# Mutating a nanobody against an actinomycete carrier domain

The starting design was a 121-residue nanobody (VHH) directed at a carrier domain-containing protein from Actinomycetes, possibly represented here by a single domain.

Target sequence: MTTKHLTQRQVRTWMVRRVAELLKVAPEAVSPQAVFGELGLSSLQAVQLAAELEEFTGRQISATVVYEYPTIEEAAAYAAGA

Starting nanobody: QVQLQESGGGLVQAGGSLRLSCAASGRTFLIILMGWFRQAPGKEREFVAAIDLLDGKTNYADSVKGRFTISRDNAKNTVYLQMNSLKPEDTAVYYCAASLSLDITGDWDYWGQGTQVTVSS

All structures and outcomes below came from computation and may not reflect real binding. Residues are numbered sequentially along each chain, not by an antibody scheme.

The nanobody sat against a mostly helical surface. In CDR1, Arg27 formed a salt bridge with target Glu55, while Phe29, Leu30 and Ile32 packed around target Trp14, Glu52, Glu55, Phe56 and Lys4. CDR2 reached target Gln10, Trp14, Arg17 and Phe56, and CDR3 met the target's loop residues Lys4 and Leu6. Framework Arg72 lay near the like-charged target Arg17.

Each variant was built on, and compared with, the best design so far, called the parent sequence.

## 1. L30I

Leu30 in CDR1 packed against target Glu55. The L30I variant's predicted affinity sank far below that of the parent sequence. No reliable pose emerged. Isoleucine moves the side-chain branch closer to the backbone, but the contacts did not explain so large a response.

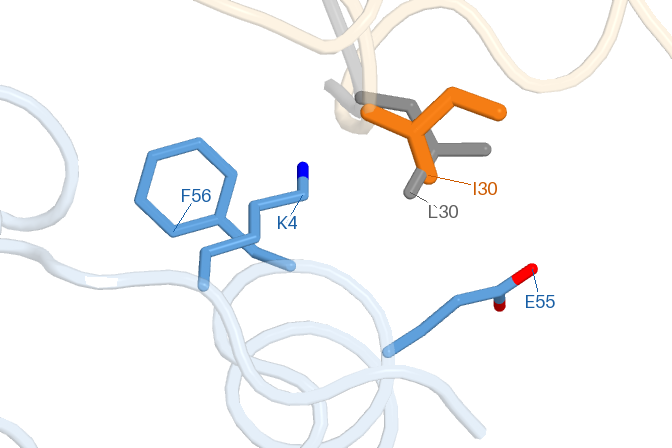
L30I near target Lys4, Glu55 and Phe56, with the old side chain gray, the new one orange and target residues blue. Dashes in these pictures mark polar contacts in a single prediction; a bond that most other predictions lack is treated as absent in the text.

## 2. L30P

Proline replaced the same leucine beside target Glu55. For this variant, binding was predicted to deteriorate sharply, and its placement was uncertain. Proline restricts the backbone and lacks an amide hydrogen, so it may have distorted CDR1.

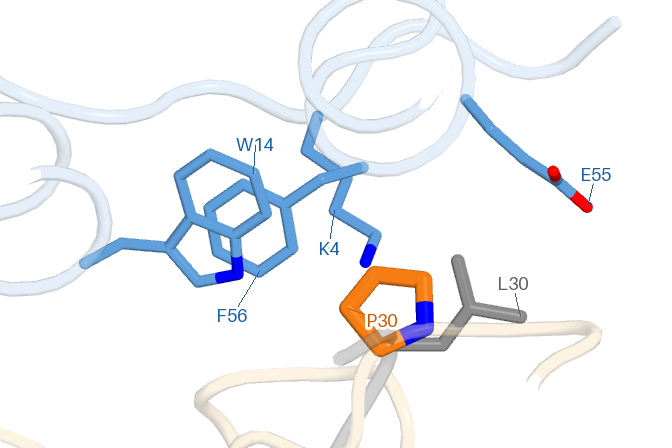
L30P overlaid on the parent's pose, with target Lys4, Trp14, Glu55 and Phe56.

## 3. R27P + I32L + L53Y

Arg27 paired with target Glu55, Ile32 packed on target Lys4 and Phe56, and Leu53 in CDR2 made a backbone hydrogen bond to target Arg17. With these mutations, affinity was expected to decrease greatly. The pose was unresolved. Proline could not preserve the salt bridge, although any of the three changes might have contributed.

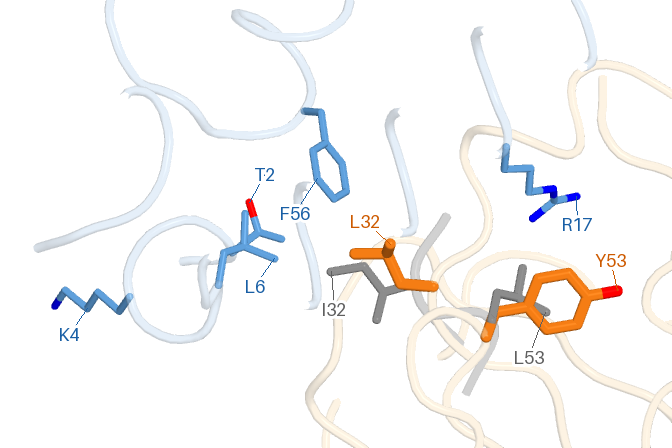
I32L and L53Y with target Lys4, Leu6, Arg17 and Phe56.

## 4. L30Y + I32K + L100F

Leu30 lay against target Glu55 and Ile32 against target Lys4 and Phe56, while Leu100 in CDR3 made a backbone hydrogen bond to Lys4. The prediction was for much reduced binding, with no dependable docking arrangement. Added aromatic bulk or a positive charge near target Lys4 could have been responsible.

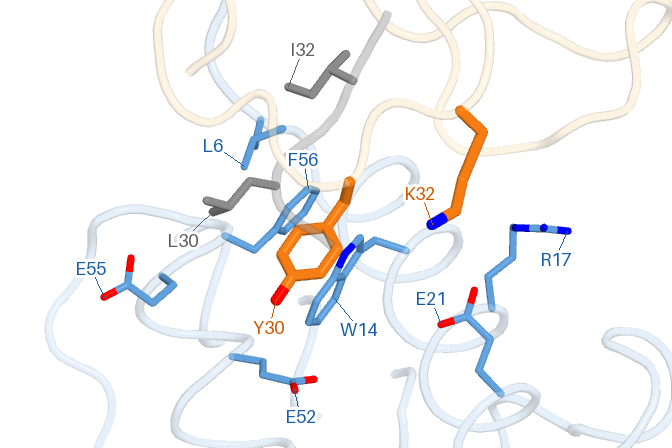
L30Y and I32K with target Leu6, Trp14, Glu55 and Phe56.

## 5. F29M + L100W + L102S

Phe29 packed on target Trp14, Glu52 and Glu55 and made a backbone hydrogen bond to Trp14. In CDR3, Leu100 bonded to target Lys4 and Leu102 rested on target Leu6. Owing to these mutations, the modelled complex weakened severely and had no well-defined pose. Losing the ring at 29 was a plausible cause, inseparable from the CDR3 changes.

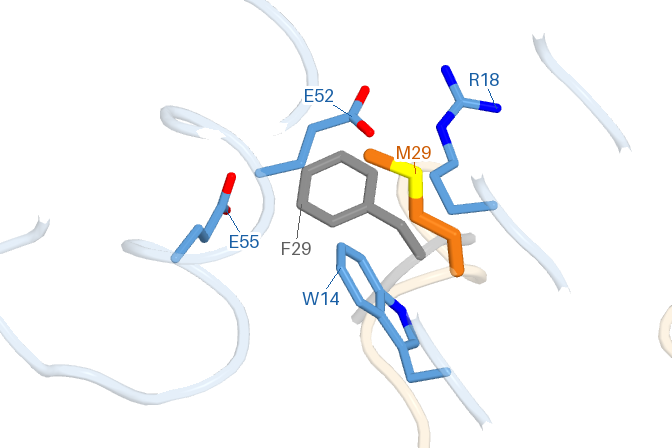
F29M with target Trp14, Arg18, Glu52 and Glu55.

## 6. F29W

Tryptophan replaced Phe29 in its site among target Trp14, Glu52 and Glu55. The computed effect on binding was negative. The variant could not be placed with confidence, leaving it unclear how the larger ring fitted among its unchanged neighbours.

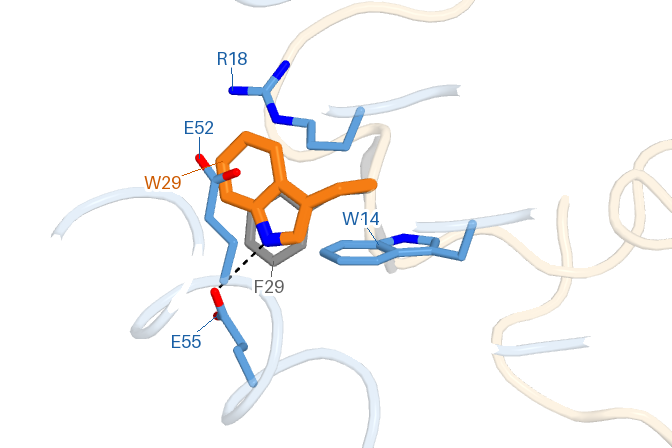
F29W with target Trp14, Arg18, Glu52 and Glu55.

## 7. F29W + L30I + L100K

This variant changed Phe29 beside target Trp14, Leu30 beside target Glu55, and Leu100, whose backbone bonded to target Lys4. Its predicted affinity rose above that of the starting design, and it became the parent sequence.

Trp29 kept phenylalanine's contacts and also packed on target Arg18 and Phe56, as a broader ring might. Ile30 still packed on target Glu55, but Lys100 only grazed target Lys4. Ile32 lost its packing on Lys4, and Leu54 its packing on Phe56. Because F29W and L30I had each fared worse alone, the gain apparently depended on their pairing, on L100K, or on all three together.

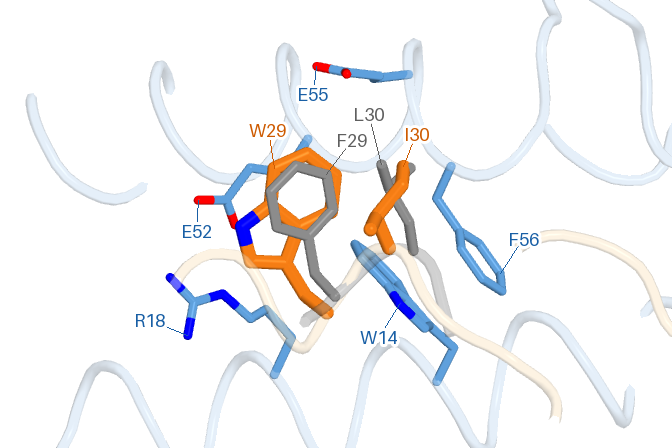
F29W and L30I with target Trp14, Arg18, Glu52, Glu55 and Phe56.

## 8. I32A

In the new parent sequence, Ile32 only brushed target Leu6 and Phe56. For the I32A variant, binding was predicted to deteriorate greatly, and no convincing pose remained. Such light contacts did not account for the loss. The isoleucine may instead have supported the shape of CDR1.

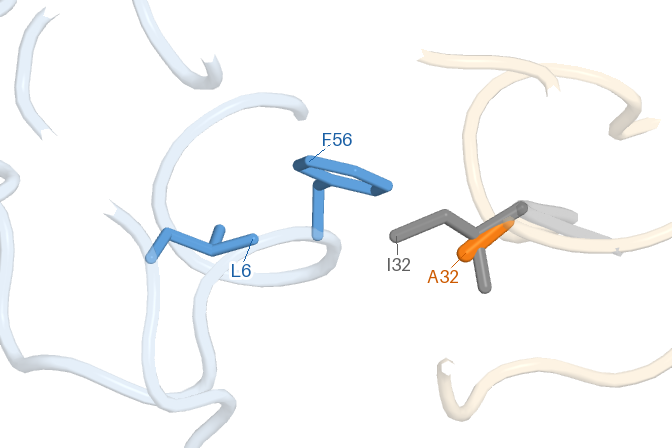
I32A with target Leu6 and Phe56.

## 9. R27H + W29R + L54F

Arg27 supplied the salt bridge to target Glu55, Trp29 lay between target Trp14 and Phe56, and Leu54 in CDR2 packed on target Gln10 and Trp14. With these mutations, affinity was expected to fall steeply. The docking was uncertain. Histidine is usually uncharged, and arginine at 29 could have been repelled by target Arg18, but neither effect was isolated.

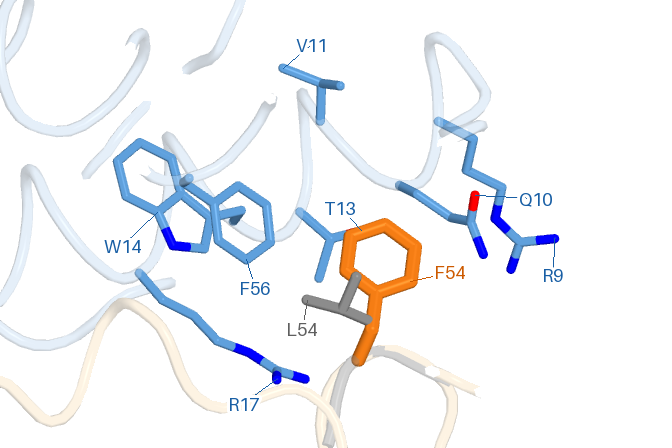
L54F overlaid on the parent's pose, with target Gln10, Thr13, Trp14, Arg17 and Phe56.

## 10. L54F

Here only Leu54, against target Gln10 and Trp14, was mutated. The prediction was for greatly reduced binding, without a trustworthy pose. L54F was thus enough to cause a large loss by itself, perhaps because a rigid ring fitted poorly against the target helix.

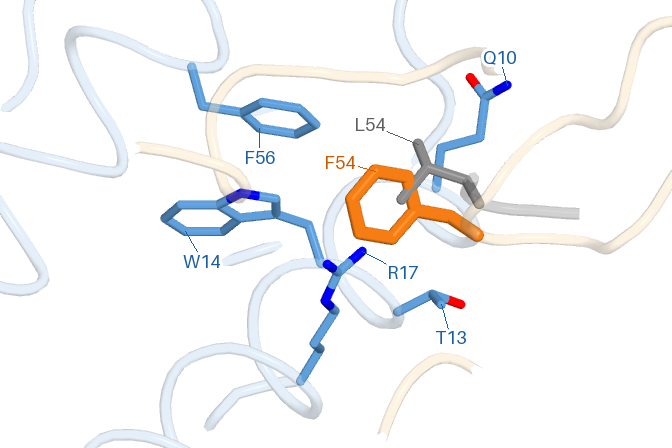
L54F with target Gln10, Thr13, Trp14, Arg17 and Phe56.

## 11. L54W

Tryptophan took the place of the same leucine beside target Gln10 and Trp14. Owing to L54W, the modelled complex weakened drastically, and its arrangement was unresolved. Together with L54F, this suggested a site shaped for a smaller, aliphatic side chain.

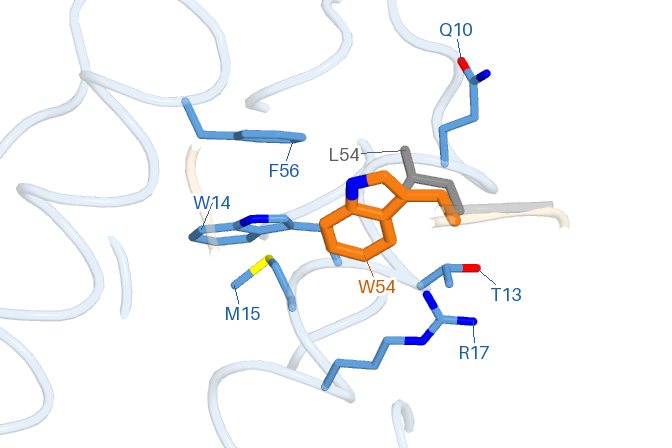
L54W overlaid on the parent's pose, with target Gln10, Thr13, Trp14 and Phe56.

## 12. W29Y + I30L + I32K

Trp29 packed broadly around target Trp14, Ile30 met target Glu55, and Ile32 lightly touched target Leu6 and Phe56. The computed effect of mutating all three was strongly negative, with no reliable placement. A smaller ring at 29 or a charge beside hydrophobic target residues might have mattered, as might the return to leucine at 30.

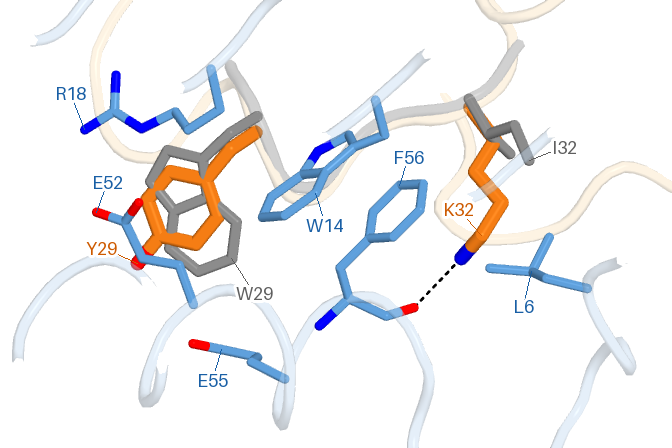
W29Y and I32K with target Leu6, Trp14, Arg18, Glu55 and Phe56.

## 13. L53V

Leu53 engaged target Arg17 through a backbone hydrogen bond. The L53V variant's predicted affinity stayed about level with that of the parent sequence, which was retained. Val53 kept the bond, and a contact made by the backbone plausibly tolerated the smaller side chain. Nearby, Leu54 gained packing on target Phe56 and binder Asp55 a hydrogen bond to target Gln10, without evident benefit.

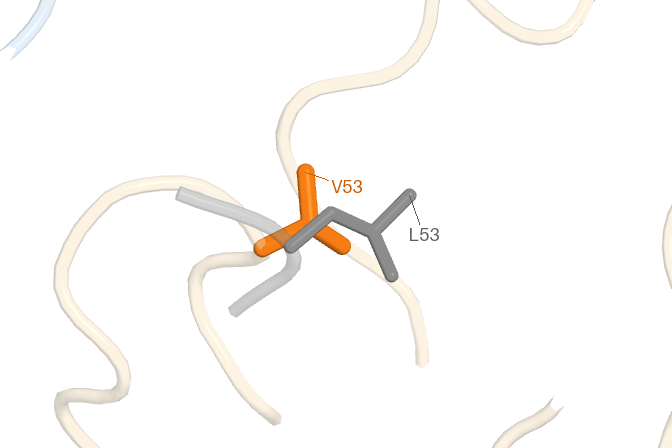
L53V, with no target residue close enough to be drawn.

## 14. L53F + L54I + L102T

Leu53 bonded to target Arg17, Leu54 packed on target Gln10 and Trp14, and Leu102 skimmed Gln10. For this variant, binding was predicted to deteriorate.

Phe53 kept the backbone bond, Thr102 grazed target Leu6, and Ile32 regained packing on target Lys4. Ile54 packed on target Gln10, Thr13 and Phe56 but no longer on Trp14, and Trp29 also lost its packing on Trp14. Weaker enclosure of that target ring was a likely reason, though no single mutation could be blamed.

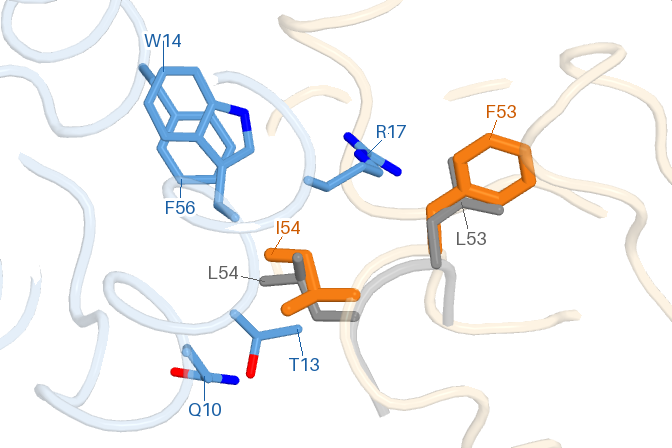
L54I and L53F with target Gln10, Thr13, Trp14, Arg17 and Phe56.

## 15. I30Q + K100R + L102V

Ile30 packed on target Glu55, whereas Lys100 and Leu102 made only glancing contact with target Lys4 and Gln10, respectively. With these mutations, affinity was expected to decrease sharply. No clear pose emerged. Polar glutamine may have suited position 30 poorly, but the CDR3 mutations could also have altered their loop.

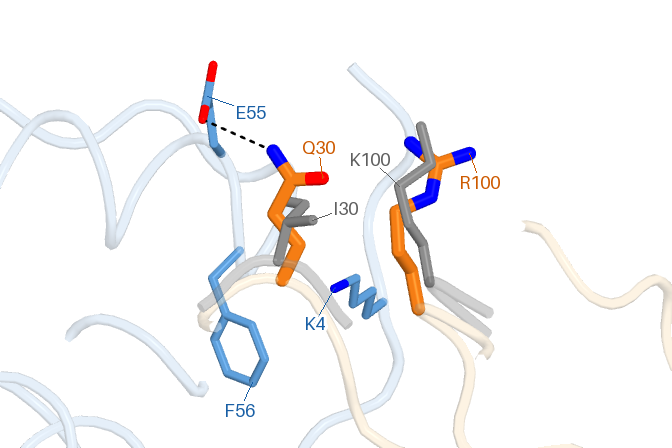
I30Q and K100R with target Lys4, Glu55 and Phe56.

## 16. D55E

The binder's Asp55, in CDR2, had no stable contact with the target. The prediction for D55E was enhanced binding, and this variant became the parent sequence. The new binder Glu55 formed a salt bridge with target Arg9, and both hydrogen-bonded to and packed on target Gln10. Its extra methylene probably carried the same negative charge far enough to reach these partners.

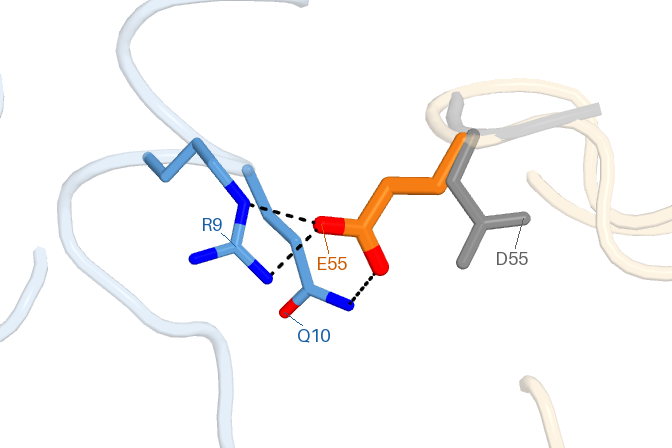
Binder D55E with target Arg9 and Gln10.

## 17. G56D

The neighbouring binder residue, Gly56, made no lasting target contact. Owing to G56D, the modelled complex weakened. Asp56 only brushed target Arg17, while binder Glu55 lost its hydrogen bond to target Gln10. Glycine's backbone freedom may have helped position that glutamate, and the added charge gained no salt bridge in return.

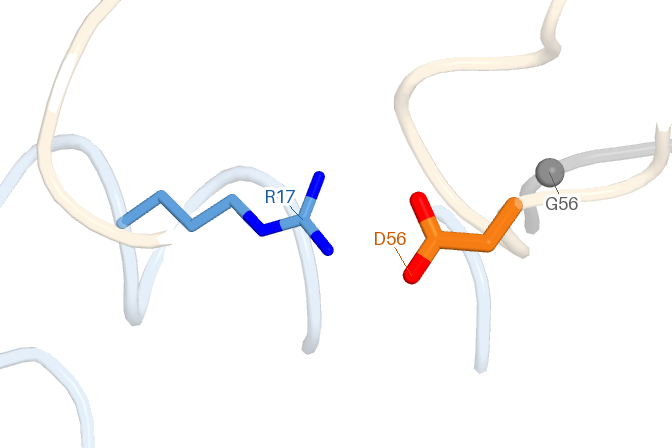
Binder G56D with target Arg17.

## 18. I30T

In the current parent sequence, Ile30 packed on target Glu55 and Phe56. The computed effect of I30T on binding was strongly negative. Thr30 made only slight contact with target Lys4 and Glu55, and Trp29 lost its packing on that glutamate. Threonine branches like isoleucine but is smaller and polar, suggesting that this position needed nonpolar bulk.

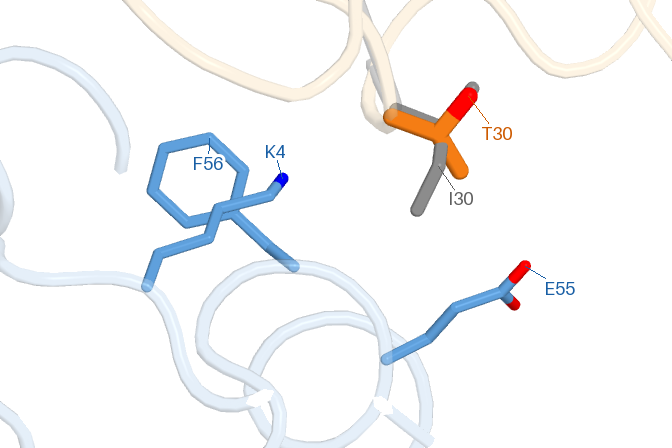
I30T with target Lys4, Glu55 and Phe56.

## 19. I30H

Histidine replaced Ile30 against target Glu55 and Phe56. The I30H variant's predicted affinity sank far below that of the parent sequence, and its pose was uncertain. A flat, polar ring was probably a poor substitute for aliphatic packing, even beside an acidic residue.

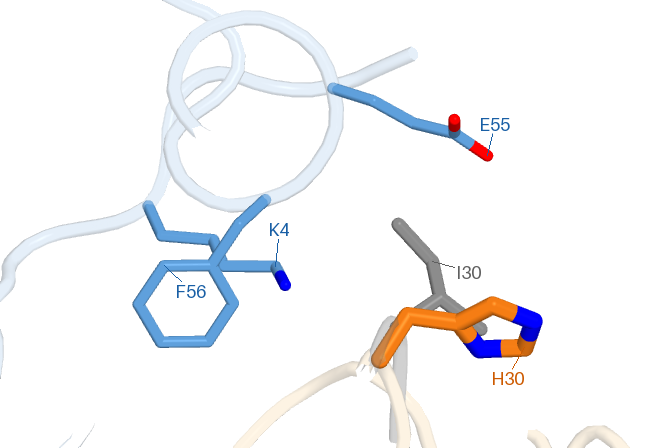
I30H with target Lys4, Glu55 and Phe56.

## The resulting design

The best design carried F29W + L30I + L100K + D55E. It was predicted to bind far better than the starting nanobody, with moderate confidence in the modelled interface.

Final sequence: QVQLQESGGGLVQAGGSLRLSCAASGRTWIIILMGWFRQAPGKEREFVAAIDLLEGKTNYADSVKGRFTISRDNAKNTVYLQMNSLKPEDTAVYYCAASKSLDITGDWDYWGQGTQVTVSS

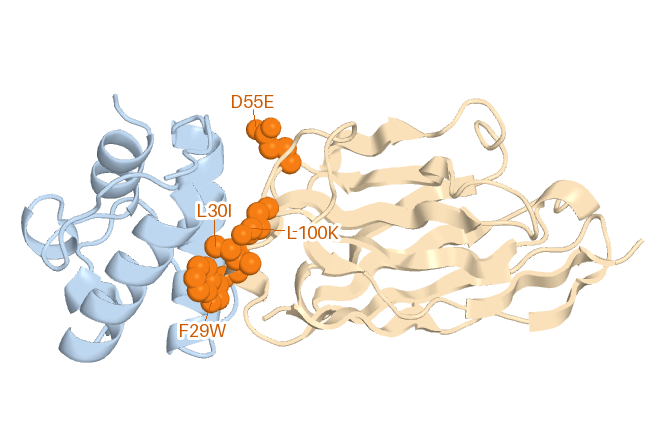
The whole final complex, with the target pale blue, the binder pale orange and side chains that differ from the start as orange spheres.

## What this target wants from a binder

The predictions favored an interface carried by CDR1 and CDR2, with hydrophobic packing around target Trp14 and Phe56. Binder Trp29 lay at its centre, supported by Ile30 and Ile32, while Leu54 covered target Gln10, Thr13 and Trp14. Trp29 and Ile30 were favored only as a set with Lys100, although CDR3 made no firm contact in the final model.

Salt bridges flanked this core: binder Arg27 paired with target Glu55, and binder Glu55 with target Arg9, where glutamate was favored over the shorter aspartate. Position 53 bonded to target Arg17 through its backbone and accepted leucine or valine. The like-charge pairing of binder Arg72 with Arg17 remained untested.

On the binder, the predictions argued against aromatic rings at 54, proline or polar side chains at 30, alanine at 32 and aspartate in place of Gly56. They also favored judging mutations in combination, since two that lowered predicted binding alone belonged to the best design.